Scientist: A tryptophan stands out at this site, set in a helix of the ethyl tert-butyl ether degradation protein EthD from Hirsutella. We have that target and a nanobody, each numbered sequentially along its chain.

Target: MPAIVMITYARSPDLQFNHSHYYSTHMPLCNQKWAKYGFQSWDVVEMTEDSPYALMCVMRWTSMEAYQKAMQEEGAEIMADIKNFTNVRPVALKGTVKEQWSAGK

Starting nanobody: QVQLVEYGGGSVQAGGYLRLSCVASGSPSSESVYGWYRQAPGKERELVASIINKIFIIYADSVKGRFTISRDNAKNTVYLQMNSLKPEDTAVYYCAAFNLPFFLEVYWGQGTQVTVSS

Predicted structure:
Amino acid sequence: MPAIVMITYARSPDLQFNHSHYYSTHMPLCNQKWAKYGFQSWDVVEMTEDSPYALMCVMRWTSMEAYQKAMQEEGAEIMADIKNFTNVRPVALKGTVKEQWSAGK
Amino acid sequence: QVQLVEYGGGSVQAGGYLRLSCVASGSPSSESVYGWYRQAPGKERELVASIINKIFIIYADSVKGRFTISRDNAKNTVYLQMNSLKPEDTAVYYCAAFNLPFFLEVYWGQGTQVTVSS
Repeated sequence: MPAIVMITYARSPDLQFNHSHYYSTHMPLCNQKWAKYGFQSWDVVEMTEDSPYALMCVMRWTSMEAYQKAMQEEGAEIMADIKNFTNVRPVALKGTVKEQWSAGK
Repeated sequence: QVQLVEYGGGSVQAGGYLRLSCVASGSPSSESVYGWYRQAPGKERELVASIINKIFIIYADSVKGRFTISRDNAKNTVYLQMNSLKPEDTAVYYCAAFNLPFFLEVYWGQGTQVTVSS
């Protein structure tokens, strides 16, 4: 069953976030390392000001097992890069897709 | 915070064996993903073996059948048994741990040298 993983970056007065590094280095690293593990797509979302999160990356995986394997095999190197763009410990919110609907398909 | 200390590195002849230990302290360590990584001079650090709980174990192709990862939860220790060692196994070996449930955070040991002479 498809999985969605949301990587969240909490809003705070002390938040530091290097968008240039995130887009030019961190996300391409994820693409490179996870391409073979059922990593299907991602969206980086700038959250509205009423959100407790400043930014969220919504990742789509073929399964929760695919995500777990990708994290187990390559995740440590990707997480080691987090300190290069933010002072926040991101939180991963994860789930399996149970129901889906799409307009225009 | 998790702190990791590696033991058991050293020099051996080809065909020999070594056992590495990674002792974890701090909390929580029982739910962490543990991995052994290695870095040879001039090369990128690579995954050697990884364990979650006692069930999910992954090996690099280059070490399958020769290396065994195991975990002693009572001692907060992860082991790497390295048999039939080859000169190409020469590297600095690192233990890493990270907590998968909520926080994306990785902890590394300082590394231990393994040298295999031909």

Colleague: All structures and outcomes here are predictions, with no binding measurements behind them. Each design is compared with the template, the best so far. The starting template has no reliable pose, so its residues have no assignable contacts.

Scientist: What does Leu104 to Trp do, in the binder's CDR3 loop?

Colleague: Predicted binding is weaker. The larger ring brings no dependable pose.

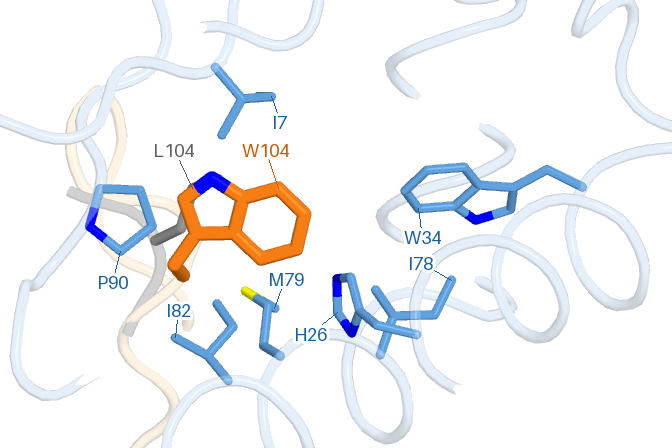
Leu104 to Trp near target Ile7, Trp34 and Met79, with the old side chain gray, the new one orange and target residues blue. Only one of the repeated predictions is pictured each time, with dashes for its possible hydrogen bonds; only those that persist from model to model count as bonds in the text.

Scientist: And Ser50 to Arg in CDR2, with Leu104 to Phe?

Colleague: That weakens predicted binding. The pose stays uncertain, leaving no contacts to explain why.

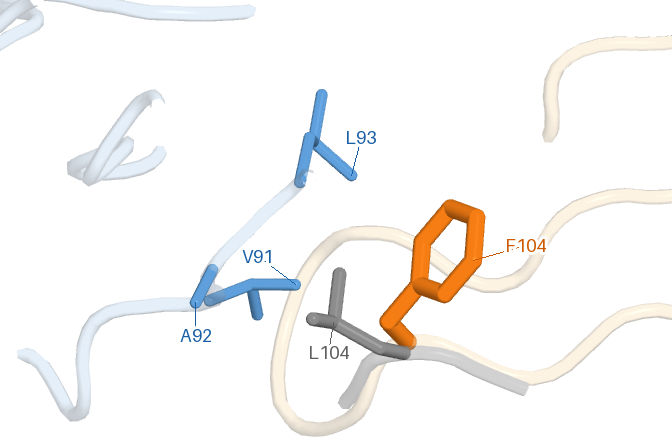
Leu104 to Phe near target Val91, Ala92 and Leu93, with the old binder overlaid on the new pose.

Scientist: What about Ile52 to Lys in CDR2, with Leu100 to Pro in CDR3?

Colleague: Binding is predicted to be weaker. One swap adds charge and the other constrains the backbone, but the placement remains unresolved.

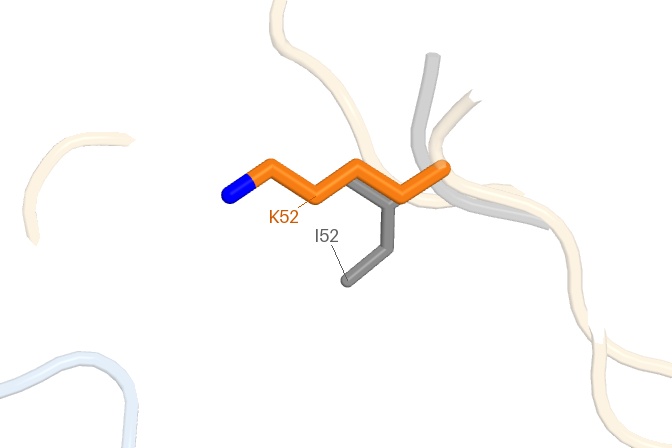
Ile52 to Lys, with the old binder overlaid on the new pose and no target residue close enough to draw.

Scientist: Suppose Leu104 to Phe comes with Glu105 to Arg?

Colleague: With that ring and charge reversal, predicted binding is weaker, and no clear interface emerges.

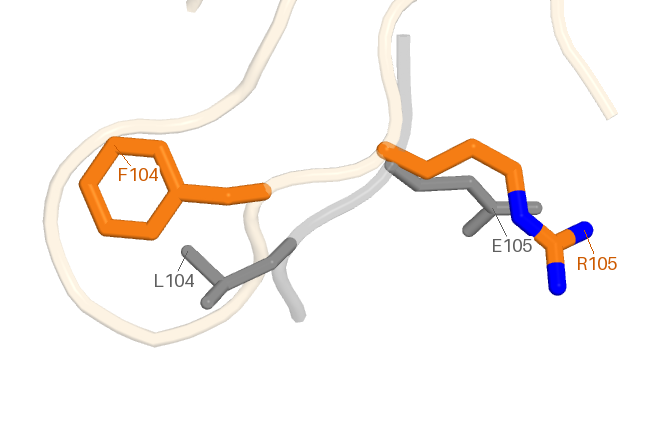
Leu104 to Phe and Glu105 to Arg, with the old binder overlaid on the new pose and no target residue within drawing range.

Scientist: How about Glu31 to Phe in CDR1, with Glu105 to Gln?

Colleague: Predicted binding weakens. Two negative charges are gone, though without a trustworthy pose their role is unclear.

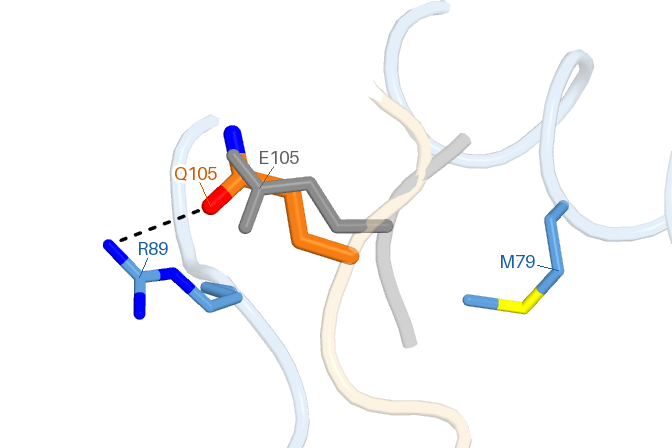
Glu105 to Gln near target Met79 and Arg89.

Scientist: And Phe103 to Trp, in CDR3?

Colleague: Predicted binding is about the same, and the binder still has no settled position.

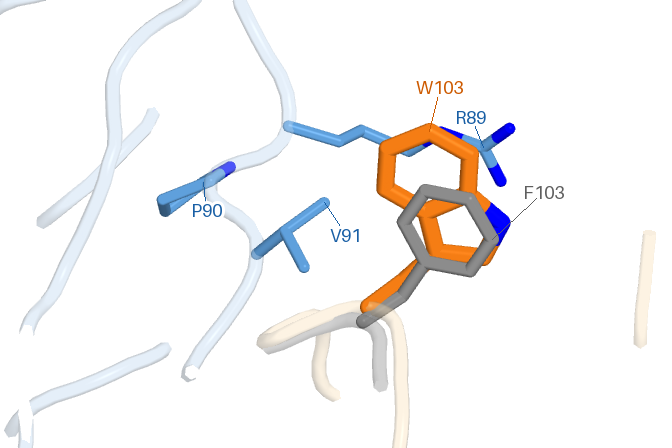
Phe103 to Trp near target Arg89, Pro90 and Val91.

Scientist: What follows from Phe102 to Tyr with Val106 to Phe, in that loop?

Colleague: Weaker predicted binding. The added hydroxyl and bulk yield no firm contacts to interpret.

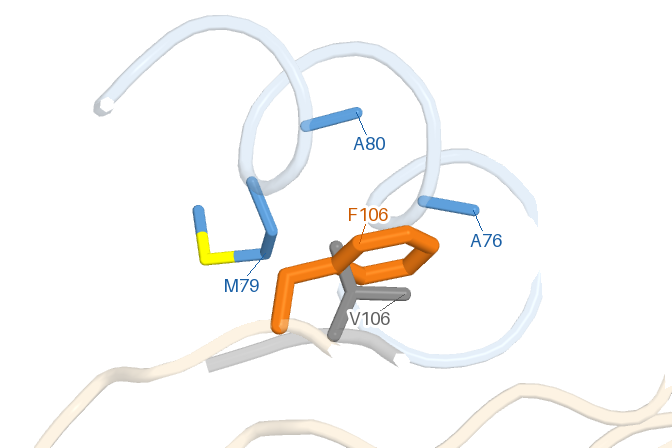
Val106 to Phe near target Ala76, Met79 and Ala80.

Scientist: And Ser50 to Thr with Phe103 to Leu?

Colleague: The pair gives weaker predicted binding. The pose is too uncertain to implicate either swap.

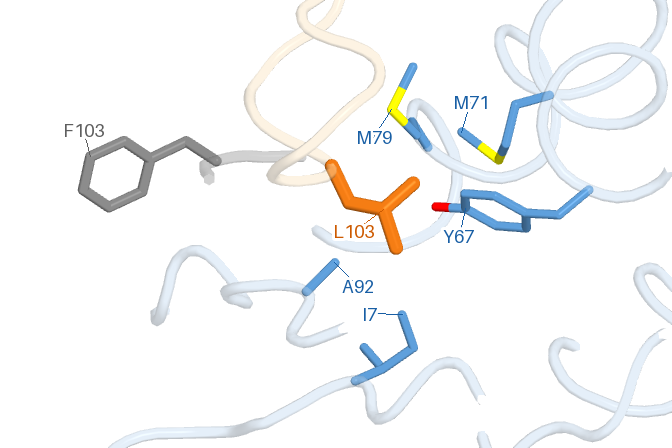
Phe103 to Leu near target Ile7, Tyr67 and Met71, with the old binder overlaid on the new pose.

Scientist: What about Pro101 to Gln with Leu104 to Trp?

Colleague: Predicted binding is far stronger, and this becomes the template. In a now well-defined pose, binder Gln101 makes a backbone-to-backbone hydrogen bond with target Ala92, and Trp104 lies against target Arg89. Proline lacks a backbone NH, so replacing it may help the loop pair with the target's strand. Trp104 was not enough alone, but Gln101 has no solo design, so the gain may need both.

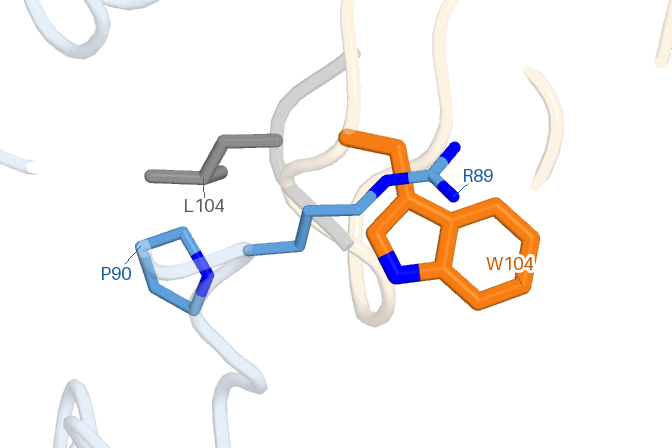
Leu104 to Trp beside target Arg89 and Pro90, with the old binder overlaid on the new pose.

Scientist: Binder Gln101 bonds to target Ala92, and Phe102 rests on target Val91. What of Gln101 to Tyr with Phe102 to Trp?

Colleague: Predicted binding comes out weaker. Tyr101 keeps the backbone bond, both rings touch Val91, and Trp102 reaches target Arg89. Binder Trp104 gains target Asn87 and Val88, but Phe103 loses target Ile82. Perhaps the bulk shifts the loop away from more useful packing.

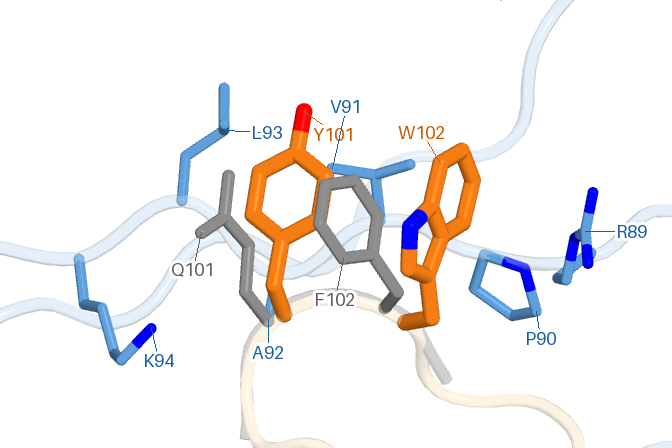
Gln101 to Tyr and Phe102 to Trp along target Arg89 through Lys94.

Scientist: In CDR2, Ile58 contacts target Gln72 and Glu73. What happens with Ile58 to Asn, plus Gln101 to Asp beside target Ala92?

Colleague: Predicted binding is far weaker, and the defined pose disappears. Lost hydrophobic packing or a poorly accommodated charge could be responsible, but this design cannot separate them.

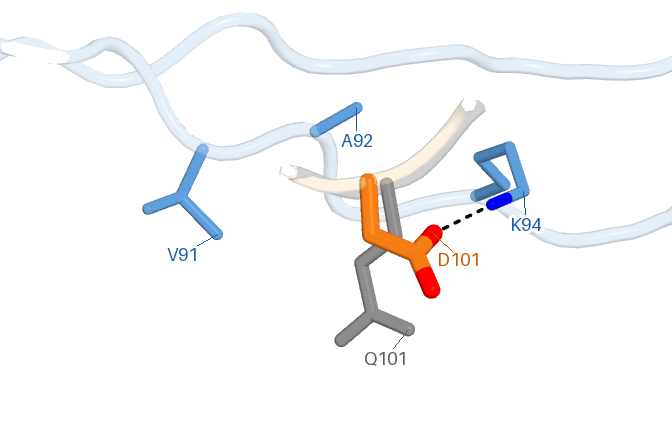
Gln101 to Asp near target Val91, Ala92 and Lys94.

Scientist: Binder Tyr34 in CDR1 has no consistent target contact. How does Tyr34 to Met fare?

Colleague: It weakens predicted binding. Met34 makes no lasting contact either, while binder Ile58 picks up target Lys69. The contacts don't explain the loss, though the tyrosine might support the binder's own loops.

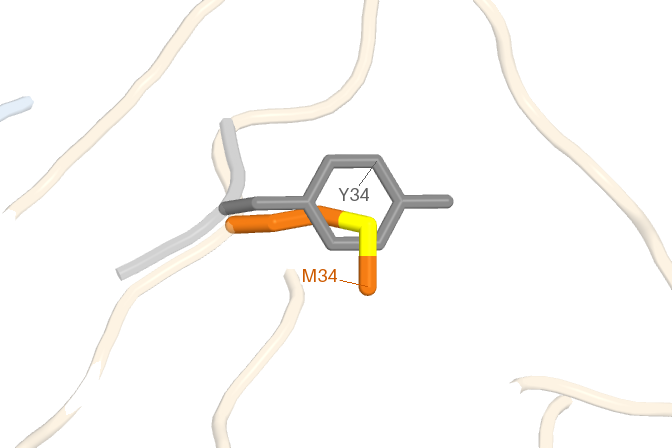
Tyr34 to Met, with no target residue close enough to draw.

Scientist: Binder Phe103 sits among target Ile7, Met71, Met79, Ile82, Pro90 and Ala92, bonding backbone to backbone with Pro90. Tyr107, in CDR3, touches nothing consistently. What about Phe103 to Trp with Tyr107 to Val?

Colleague: Predicted binding is far stronger, making this the template. Trp103 keeps the backbone bond, gives up Met79 and Ala92, reaches target Trp34 and Tyr67, and hydrogen-bonds to Tyr67. Binder Leu100 gains packing with target Tyr67 and Gln68, while Val107 makes no regular contact. Tryptophan's larger ring and its NH plausibly suit a hydrophobic pocket with one polar partner. Its earlier lack of effect suggests the loop must be seated first.

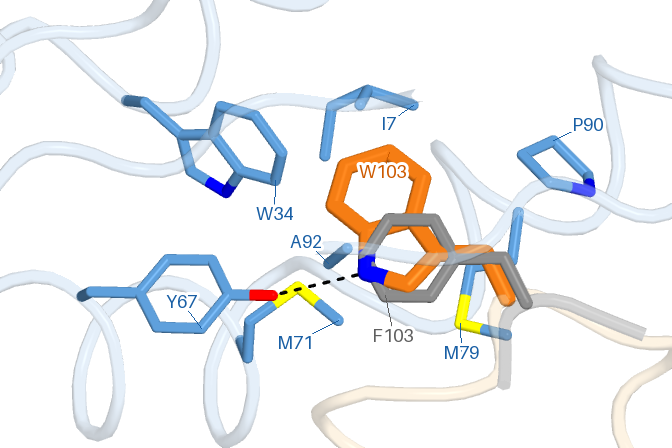
Phe103 to Trp among target Ile7, Trp34, Tyr67, Met71 and Pro90.

Scientist: With Val107 off the target, what does the reversal, Val107 to Tyr, do?

Colleague: It makes predicted binding stronger, and this is the new template. Tyr107 only grazes target Arg89, but binder Trp103 and Val106 gain contact with target Met79, so it may help position the loop. This also isolates Trp103 as the source of the preceding gain.

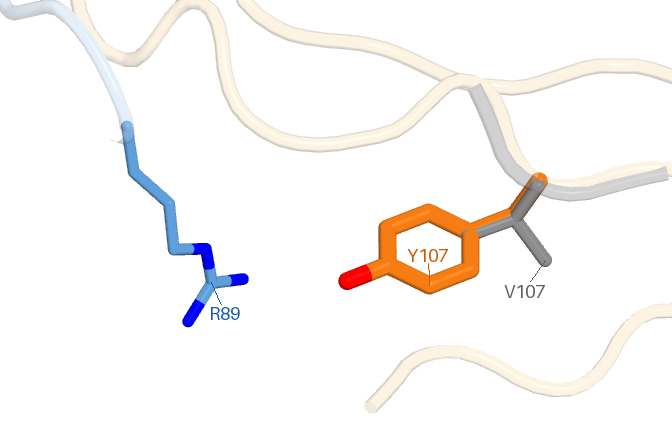
Val107 to Tyr near target Arg89.

Scientist: Binder Leu100 nestles against target Tyr67, Gln68 and Met71, with a backbone hydrogen bond to Tyr67. And Leu100 to Phe?

Colleague: Far weaker binding is predicted, with no reliable pose left. A rigid ring probably fits poorly where the branched leucine lies against the helix.

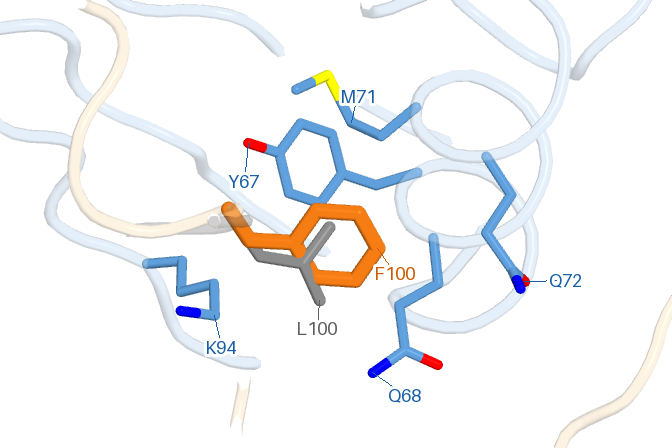
Leu100 to Phe near target Tyr67, Gln68, Met71 and Gln72.

Scientist: In CDR2, Ile52 touches target Gln72, while Phe56 lies on target Gln68 and bonds to Gln72 through its backbone. What about Ile52 to His with Phe56 to Lys?

Colleague: Predicted binding becomes far weaker. His52 has no stable contact, and Lys56 merely brushes target Glu65 and Gln68. Binder Ile55 gains Gln68, but Glu31 loses its salt bridge to target Lys94, Phe98 leaves target Gly75, and Trp104 loses its bond to target Pro90. Together, the polar replacements seem to loosen the hold on the helix and shift the binder.

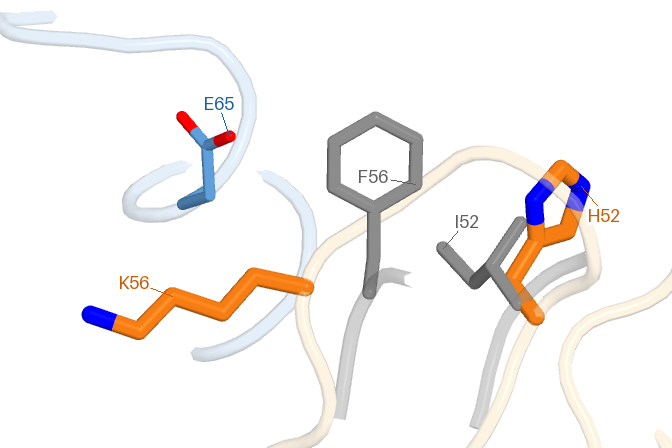
Ile52 to His and Phe56 to Lys, with target Glu65 drawn and the old binder overlaid on the new pose.

Scientist: CDR3's Phe98 covers target Met71, Gly75, Ala76 and Met79, and Phe102 touches target Val91. What of Phe98 to Leu with Phe102 to Tyr?

Colleague: Predicted binding is essentially unchanged, so the template stays. Leu98 keeps all those contacts except Met71, and Tyr102 still meets Val91. Both positions appear tolerant of similar side chains, though opposing effects could cancel.

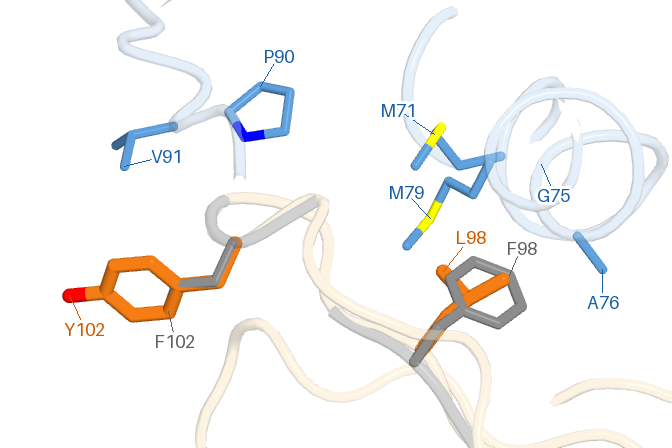
Phe98 to Leu and Phe102 to Tyr near target Met71, Gly75, Ala76, Met79 and Val91.

Scientist: Which design is best overall?

Colleague: The one carrying Pro101 to Gln, Phe103 to Trp and Leu104 to Trp. Its predicted binding is far stronger than the starting nanobody's, with a confidently modelled interface.

Its sequence: QVQLVEYGGGSVQAGGYLRLSCVASGSPSSESVYGWYRQAPGKERELVASIINKIFIIYADSVKGRFTISRDNAKNTVYLQMNSLKPEDTAVYYCAAFNLQFWWEVYWGQGTQVTVSS

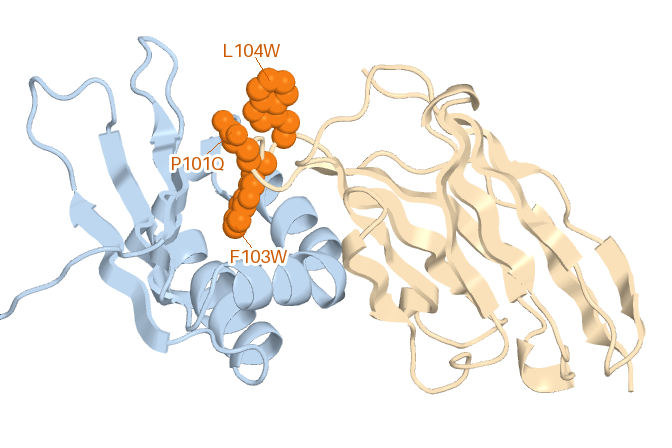
The whole complex, with the target pale blue, the binder pale orange and side chains that differ from the start as orange spheres.

Scientist: So what does this target want from a binder?

Colleague: The predictions favor a CDR3 that pairs its backbone with target Pro90 and Ala92 and places Trp103 in the pocket lined by target Ile7, Trp34, Met59, Tyr67, Met71, Met79 and Ile82. Around that anchor, they favor the binder's Leu100, Gln101, Trp104 and Tyr107, with Phe or Leu at 98 and Phe or Tyr at 102.

The modelled interface also uses the binder's hydrophobic Ile52, Phe56 and Ile58 along target Gln68, Gln72 and Glu73, and salt bridges from binder Glu31 to target Lys94 and binder Glu105 to target Arg89.

The predictions argue against Phe at binder position 100 and, less cleanly because the swaps come in pairs, against proline at 101, larger rings at both 101 and 102, and polar replacements for those CDR2 residues. They also favor keeping binder Tyr34 despite its lack of direct contact.